# Fitting a minibinder to 6-carboxy-5,6,7,8-tetrahydropterin synthase

The target is the bacterial enzyme 6-carboxy-5,6,7,8-tetrahydropterin synthase. The site on it is made of strands, the loops beside them and a small piece of helix.

Target sequence: MFYVTKEFTFDAAHKLLSYHGKCENLHGHTYKLRVTVYGKPDDEGMVIDFIELKKMVKNNVLNKLDHSYINEFIEQPSAENISKWIYDRLKPVIDNDRRELHEITLWETPTSFVCYKGENK

Starting minibinder, 91 residues: GPYREGVAVQEESEELVREAVEKLRELVKEEGMDLEVKVDGKTVSVYVPRSVSAESIRDKAEKMFKLAKEQPRFKRIFQVLAMKVLKFLQQ

Predicted structure:
């Protein structure tokens, strides 16, 4: 069994809802996204082809997130909620009888990140 | 000169770019935005003054994101421009 990972970047903007009644400013971030897949190699010796993993992430996540205003589709776009949104879109397309999505790591800044492994780990 | 270096987006269609620029120039005029729009074939560019405040940068980006929502056919163009303008705050 192996852990296989690929990293991506995207730019997006958001506003967080104020809990003190203060004005919320538009914030932009360059996010880093790490996708970790766990599983058994196939007949070609791969848990997942990196080219196929790239296509899955682009088609299901990055095409929506990159250069977006995240509030349009995530009500409170905290790093936690964004990471859960990413995980939930990738899980059904990655998982099969040999492999599963293990973890999403999302950096909001170079030094601040969230890890999400699914609800029932 | 008096402007920051511009930000640009390139598309596959000159017609799509020209139509998007028309909508963007309408926004600039209606809102009195201090923003210059240039088009060269498949490329649209926007320029802001070097003296522009952080608040003005955020306001411009926000208005372009709003335009992207209102004009779905041109959504990608306006989102890319909005985000690139917003990134001036990080330079």
């Amino acid at each position: 069994m192996f852990y296989v990972t690929k990293e991506f970047t995207f730019d997006a903007a958001h506003k967080l809802l104020s809990y003190h009644g203060k004005c919320e400013n538009l914030h932009g971030h360059t996010y880093k996204l790490r996708v970790t897949v766990y599983g058994k190699p196939d007949d070609e010796g791969m848990v997942i082809d990196f080219i196929e993993l790239k296509k899955m992430v682009k088609n299901n996540v990055l095409n929506k997130l990159d250069h977006s205003y995240i509030n349009e589709f995530i009500e409170q776009p905290s790093a936690e909620n964004i990471s859960k949104w990413i995980y939930d879109r990738l899980k059904p397309v990655i998982d099969n009888d040999r492999r599963e999505l293990h973890e999403i790591t999302l950096w909001e800044t170079p030094t601040s990140f969230v890890c999400y492994k699914g609800e029932n780990k | 000169g008096p402007y920051r270096e511009g930000v640009a987006v390139q598309e596959e269609s000159e017609e799509l770019v020209r139509e998007a620029v028309e909508k963007l120039r309408e926004l600039v005029k209606e809102e009195g935005m201090d923003l210059e729009v240039k088009v060269d074939g498949k490329t649209v560019s926007v320029y802001v003054p070097r003296s522009v405040s952080a608040e003005s940068i955020r306001d411009k980006a926000e208005k372009m994101f709003k335009l992207a929502k209102e004009q779905p056919r041109f959504k990608r163009i306006f989102q890319v421009l909005a985000m690139k303008v917003l990134k001036f705050l990080q330079q």

On the target, the strands contribute Asp11 to Ala13 and His27 to Thr30, the loops add Lys15, Asn25, Leu26 and Asp66 to Tyr69, and the helix supplies Glu72. The binder meets this surface with its helices 2 and 3.

Nothing here has been assayed: all structures and effects on binding are model predictions. Each mutant is made from the incumbent, the best design so far, and compared with it. Residues belong to the binder unless marked as the target's.

## Helix 3 and the target's acidic residues

Problem: What happens when Arg76→Asn and Lys87→Asn take positive charge off helix 3?

Solution: Predicted binding is essentially unchanged, and the starting design remains the incumbent. Arg76 forms a salt bridge with target Asp66 and hydrogen-bonds to its backbone, while Lys87 lies against target Asp11 and pairs with its charge. The short, neutral asparagines hold no lasting contact, and Met83 loses touch with target Gly28. These salt bridges may be worth little on balance, perhaps because water competes for the charges.

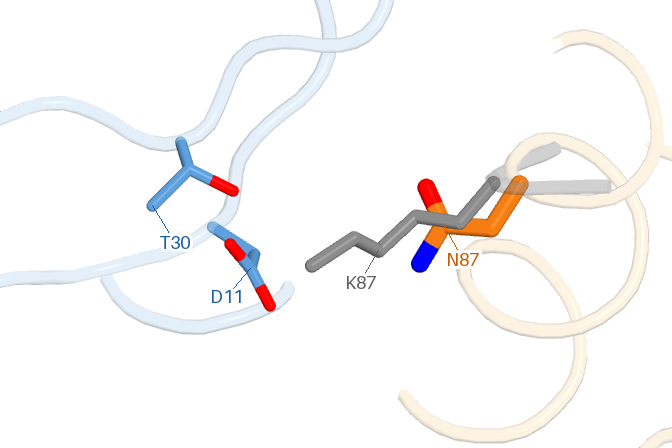
Lys87→Asn near target Asp11 and Thr30, with the old side chain gray, the new one orange and target residues blue. The close-ups each come from a single predicted structure, whose polar contacts are dashed; the description keeps to bonds found in a majority of the models.

Problem: How does the binder fare with Ala61→Thr in helix 2, plus Gln79→His and Lys87→Arg in helix 3?

Solution: It underperforms badly in silico and is set aside. Thr61 presses on target Leu26, which alanine only grazes. His79 trades glutamine's packing against target His67 for a hydrogen bond to that residue's backbone. Arg87 keeps the bridge to target Asp11, and Met83 again leaves target Gly28. Extra bulk at 61 or 79 may fit poorly, but the contacts do not explain so large a drop.

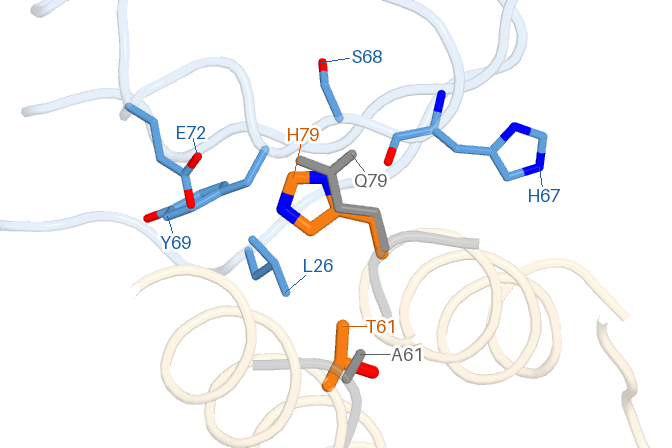
Gln79→His and Ala61→Thr, with target Leu26, His67, Ser68, Tyr69 and Glu72.

Problem: What if Lys87→Arg comes with Val7→Glu and Arg76→Phe instead?

Solution: By the model, this mutant is about as likely to bind as the incumbent, which stays. Position 7, in strand 1, has no regular target partner before or after. Phe76 gives up arginine's bonds to target Asp66 and only brushes target Asn63. Arg87 still pairs with target Asp11, while Met83 parts from target Gly28. Once more, the charge at 76 looks dispensable.

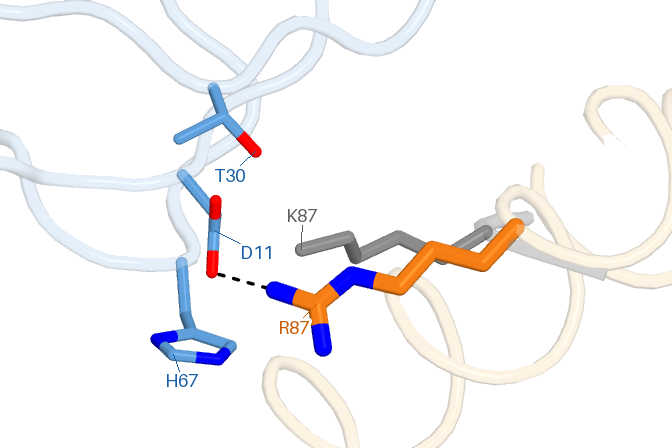
Lys87→Arg beside target Asp11, Thr30 and His67.

## The nonpolar face of helix 3

Problem: What do the aromatic replacements Lys75→Tyr and Leu86→Phe do?

Solution: Predicted binding is sharply reduced, and neither is kept. In the incumbent, Lys75 pairs with target Glu72, and Leu86 rests on target Leu26 and Gly28. The mutant cannot be placed reliably, so its contacts are unknown. Tyrosine lacks the charge for that pairing, and a rigid ring may not fit where leucine does.

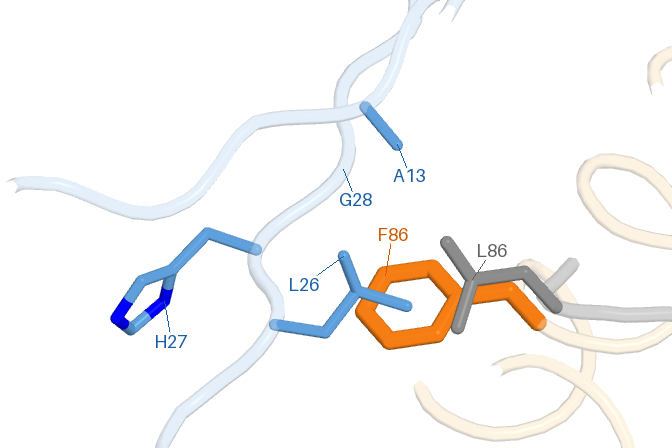
Leu86→Phe, with target Ala13, Leu26, His27 and Gly28.

Problem: How about Arg76→His together with Leu86→Arg?

Solution: This mutant is expected to be a much weaker binder and is dropped. Its position on the target is uncertain. Since earlier mutants give up Arg76's bonds to target Asp66 at little overall cost, suspicion falls on Arg86, which puts a charge where leucine meets the greasy side chain of target Leu26.

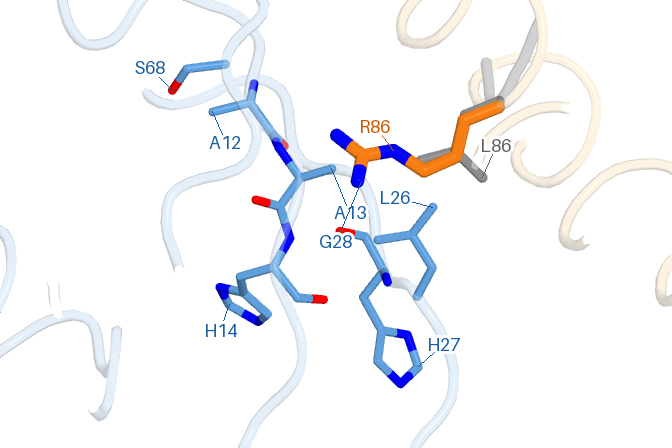
Leu86→Arg, with the mutant laid onto the incumbent's pose near target Ala13, Leu26, His27 and Gly28.

Problem: What follows from Val80→Asn and Met83→Arg, in the middle of this face?

Solution: The model finds binding far less likely, so the incumbent stands. Val80 sits against target His67, and Met83 spreads across target Asp11, Ala12, Ala13, Gly28 and His67. No dependable arrangement emerges for the mutant. Burying polar groups means stripping away their water, a cost that the target's alanine side chains probably cannot repay.

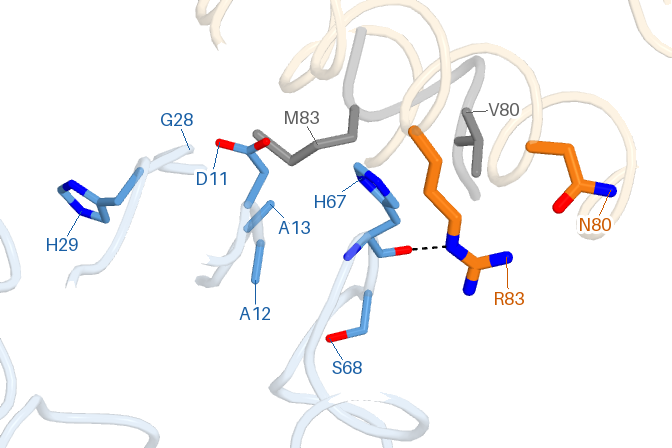
Met83→Arg and Val80→Asn, with target Asp11, Ala12, Ala13, Gly28 and His67.

## Helices 2 and 3 against the target's loops

Problem: Where do Arg58→Ile and Glu62→Asp in helix 2 lead when joined by Gln79→His?

Solution: Predicted binding is reduced, and the incumbent is retained. Arg58 leans on target Asn25, whereas Ile58 just skims target Leu26. The shorter Asp62 preserves glutamate's salt bridge to target Lys15 but not its packing against target Leu26. His79 exchanges firm contact with target His67 for glancing ones there and nearby. Phe65 also loses target Ser68, and Gln90 its hydrogen bond to the backbone of target Gly28, suggesting a generally looser fit.

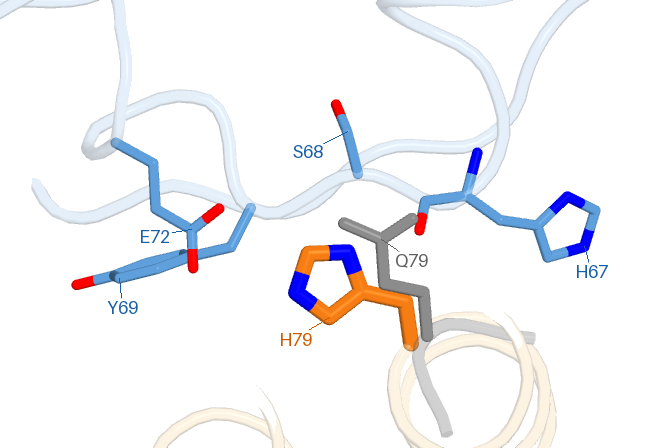
Gln79→His facing target His67, Ser68, Tyr69 and Glu72.

Problem: What if Gln79→His is combined with Arg58→Leu and Gln90→Gly?

Solution: The mutant falls far behind in silico and is discarded. The original residues at 58, 79 and 90 touch target Asn25, His67 and Gly28 respectively, and the model cannot say where their successors sit. Glycine has no side chain to hydrogen-bond with and may fray the end of helix 3. His79 has now appeared in three losing mutants, though never alone.

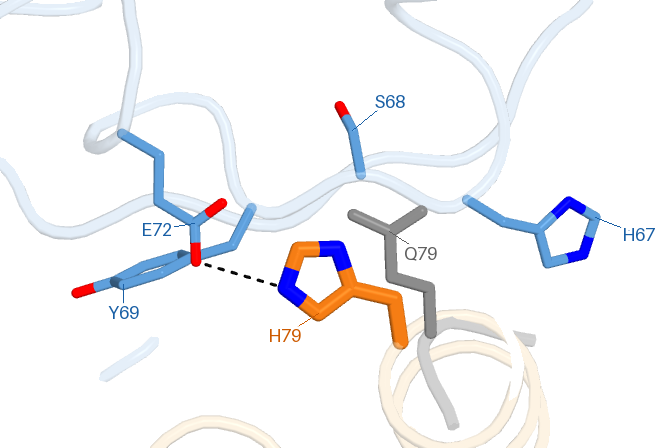
Gln79→His in this mutant, with target His67, Ser68, Tyr69 and Glu72.

Problem: How does the design respond to Glu62→Lys, Val80→Asn and Met83→Ala?

Solution: It is expected to bind much more weakly, and nothing carries forward. The binder settles in a different pose. Position 62 moves from target Lys15 and Leu26 to target His67, while Asn80 leaves that histidine and lightly touches target Leu26 to Gly28. Ala83 meets target Ala13, Leu26 and His27. Repulsion from target Lys15 and the loss of methionine's bulk could both disfavor the original pose.

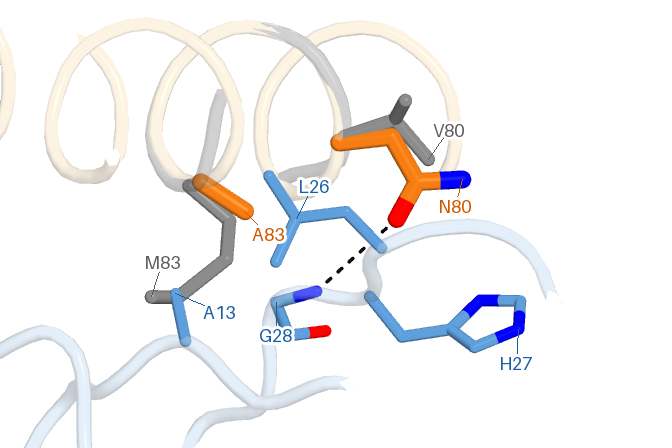
Met83→Ala and Val80→Asn, with the incumbent laid onto the new pose beside target Ala13, Leu26, His27 and Gly28.

## Around target Asp11 and His67

Problem: What comes of pairing Gln10→Leu, in a binder loop, with Lys87→Arg?

Solution: Predicted binding is improved, and this mutant becomes the incumbent. Neither residue at 10 has a steady target contact, and Arg87 retains the salt bridge to target Asp11. Arg76 gains packing against target His67, while Met83 and Gln90 let go of target Gly28. These contacts offer no clear explanation, and earlier mutants carrying Arg87 show no gain, so neither replacement can claim the credit.

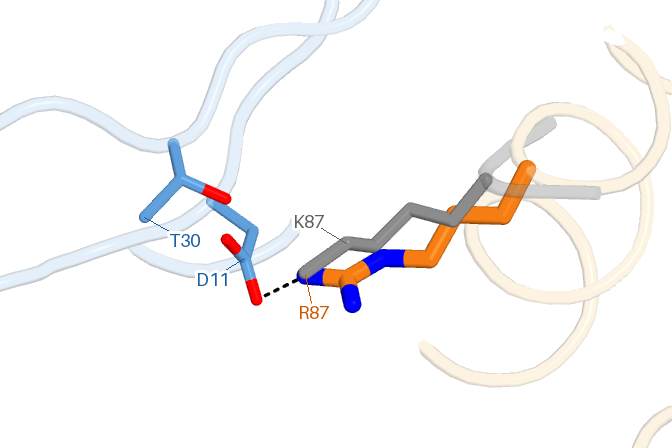
Lys87→Arg next to target Asp11 and Thr30.

Problem: What is the effect of Arg76→Phe and Gln79→Gly, along with the reversal Arg87→Lys?

Solution: The mutant outperforms the incumbent in silico, and all three replacements carry forward. Phe76 drops the bonds to target Asp66 but stays against target His67, whose ring is a reasonable partner for an aromatic side chain. Gly79 hardly reaches that histidine, and Lys87 maintains the bridge to target Asp11. Lys75 moves from near the like-charged target Lys64 into a salt bridge with target Glu72. Removing the side chain at 79 may let the helix seat more comfortably.

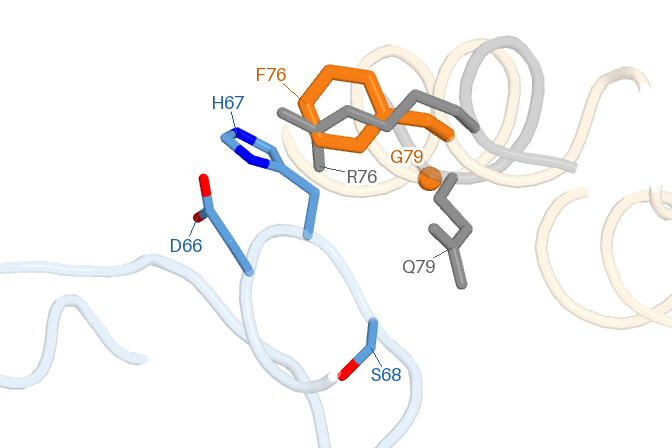
Arg76→Phe and Gln79→Gly, with target Asp66, His67 and Ser68.

Problem: What about Gly79→Phe and Val80→Ile, with Ser45→Thr in strand 3?

Solution: Binding becomes far less likely by the model, and the incumbent holds. Ser45 has no stable target contact, whereas Gly79 and Val80 both face target His67. The mutant has no trustworthy placement, but crowding is a plausible cause, since both residues facing that histidine grow at once.

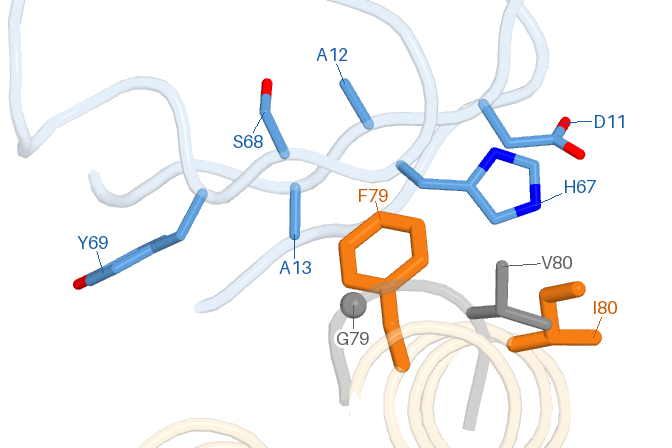
Gly79→Phe and Val80→Ile, with target Asp11 to Ala13 and His67 to Tyr69.

Problem: What happens if Phe76→Arg and Gly79→Gln restore the original residues, alongside Lys60→Tyr in helix 2?

Solution: A weaker binder is expected, so Phe76 and Gly79 stay. Position 60 engages the target in neither form. Arg76 regains its bonds to target Asp66, Gln79 packs against target His67, and Lys87 and Gln90 hydrogen-bond to target Thr30 and Gly28 respectively. However, target Glu72 loses both its packing with Lys69 and its bridge to Lys75. Those contacts may matter more than the added hydrogen bonds.

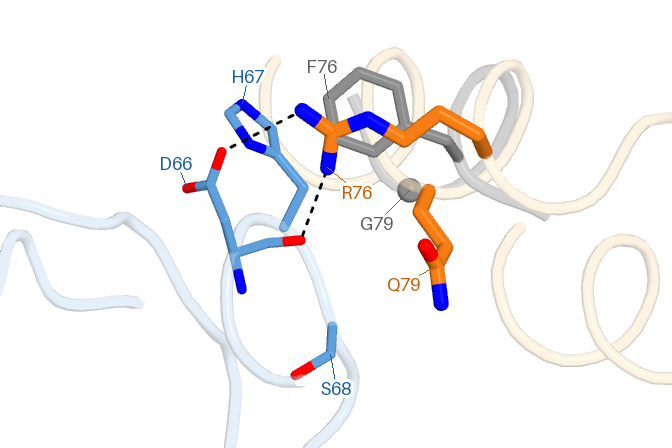
Phe76→Arg and Gly79→Gln beside target Asp66, His67 and Ser68.

Problem: How do Val28→Leu in helix 1, Lys87→Arg and Gln90→Asn work together?

Solution: The model rates this mutant more likely to bind, making it the new incumbent. Arg87 keeps the salt bridge to target Asp11, lies against target His29, and hydrogen-bonds to target Thr30 and the backbone of target Gly28 and His29. Binder position 28 makes no steady contact either way, Asn90 loses glutamine's faint touch on target Gly28, and Glu62 sheds its packing against target Lys15 and Leu26. Arginine's broad, donor-rich tip plausibly helps, although earlier Arg87 mutants lack this network and the other replacements may contribute.

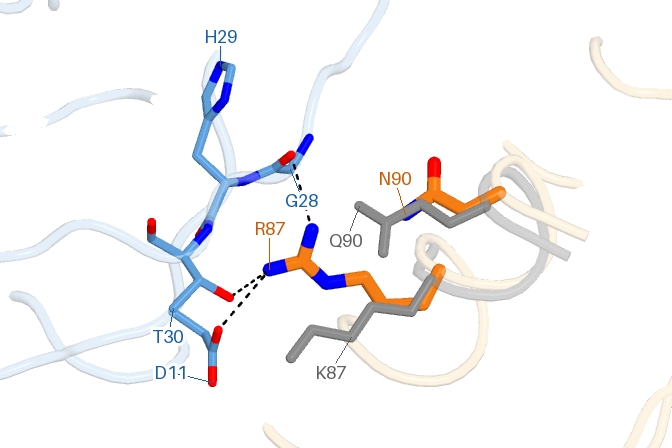
Lys87→Arg and Gln90→Asn, with target Asp11, Gly28, His29 and Thr30.

## Helix 2 beside target Tyr69

Problem: What results from Phe65→Leu, Val80→Glu and Arg87→Thr?

Solution: Predicted binding falls steeply, and the mutant is not kept. The incumbent's Phe65 covers target Ala13, Ser68 and Tyr69, but the mutant's pose is unresolved. Leucine offers less surface, glutamate brings charge to valine's contact with target His67, and threonine is probably too short for arginine's network. Any of these could be responsible.

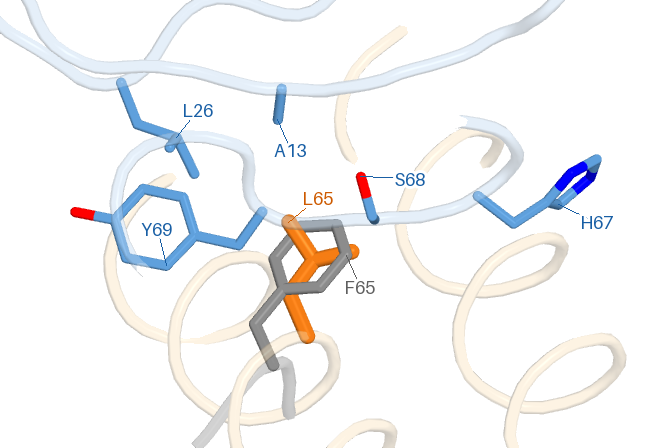
Phe65→Leu among target Ala13, Leu26, His67, Ser68 and Tyr69.

Problem: What do Arg58→Asp, Phe65→Ser and Lys69→Arg, all in helix 2, do to the design?

Solution: It underperforms by a wide margin in silico, leaving the incumbent in place. Arg58 and Lys69 rest on target Asn25 and Glu72 respectively, flanking Phe65, and no reliable contacts can be assigned to the new residues. Small, polar serine would probably leave the patch under the phenylalanine ring uncovered, though its effect is not isolated.

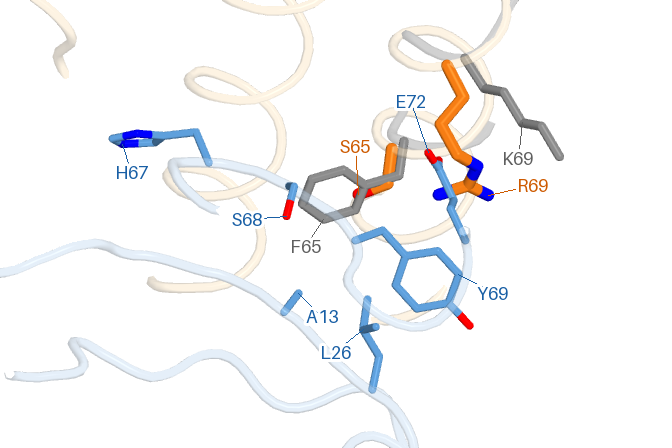
Phe65→Ser and Lys69→Arg, with the mutant laid onto the incumbent's pose near target Ala13, Ser68, Tyr69 and Glu72.

## The whole interface

The best design is the incumbent established by Val28→Leu, Lys87→Arg and Gln90→Asn, which also inherits Gln10→Leu, Arg76→Phe and Gln79→Gly. It far outperforms the starting design in silico, and its interface is predicted with confidence.

Final sequence: GPYREGVAVLEESEELVREAVEKLRELLKEEGMDLEVKVDGKTVSVYVPRSVSAESIRDKAEKMFKLAKEQPRFKFIFGVLAMKVLRFLNQ

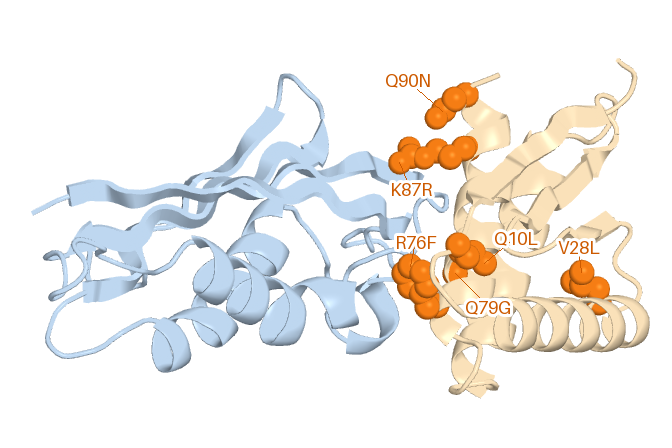
The final complex, with the target pale blue, the binder pale orange and side chains that differ from the start as orange spheres.

What does this target want? The predictions favor a nonpolar center: aromatic Phe65 over target Ala13, Ser68 and Tyr69, compact Val80 on target His67, flexible Met83 across target Asp11 to Ala13, and Leu86 against target Leu26 and His27. Beside target His67, they prefer Phe76 combined with Gly79 to the original polar pair.

Around that center, they favor complementary charges: Glu62 for target Lys15, Lys75 for target Glu72, and a basic residue at 87 for target Asp11, particularly an arginine that also reaches target Gly28 to Thr30.

Because every mutant combines replacements, lessons about single positions remain inferences. With that caution, the predictions argue against polar or charged residues at 80, 83 and 86, against shrinking Phe65 or Met83, and against rings at 79 or 86.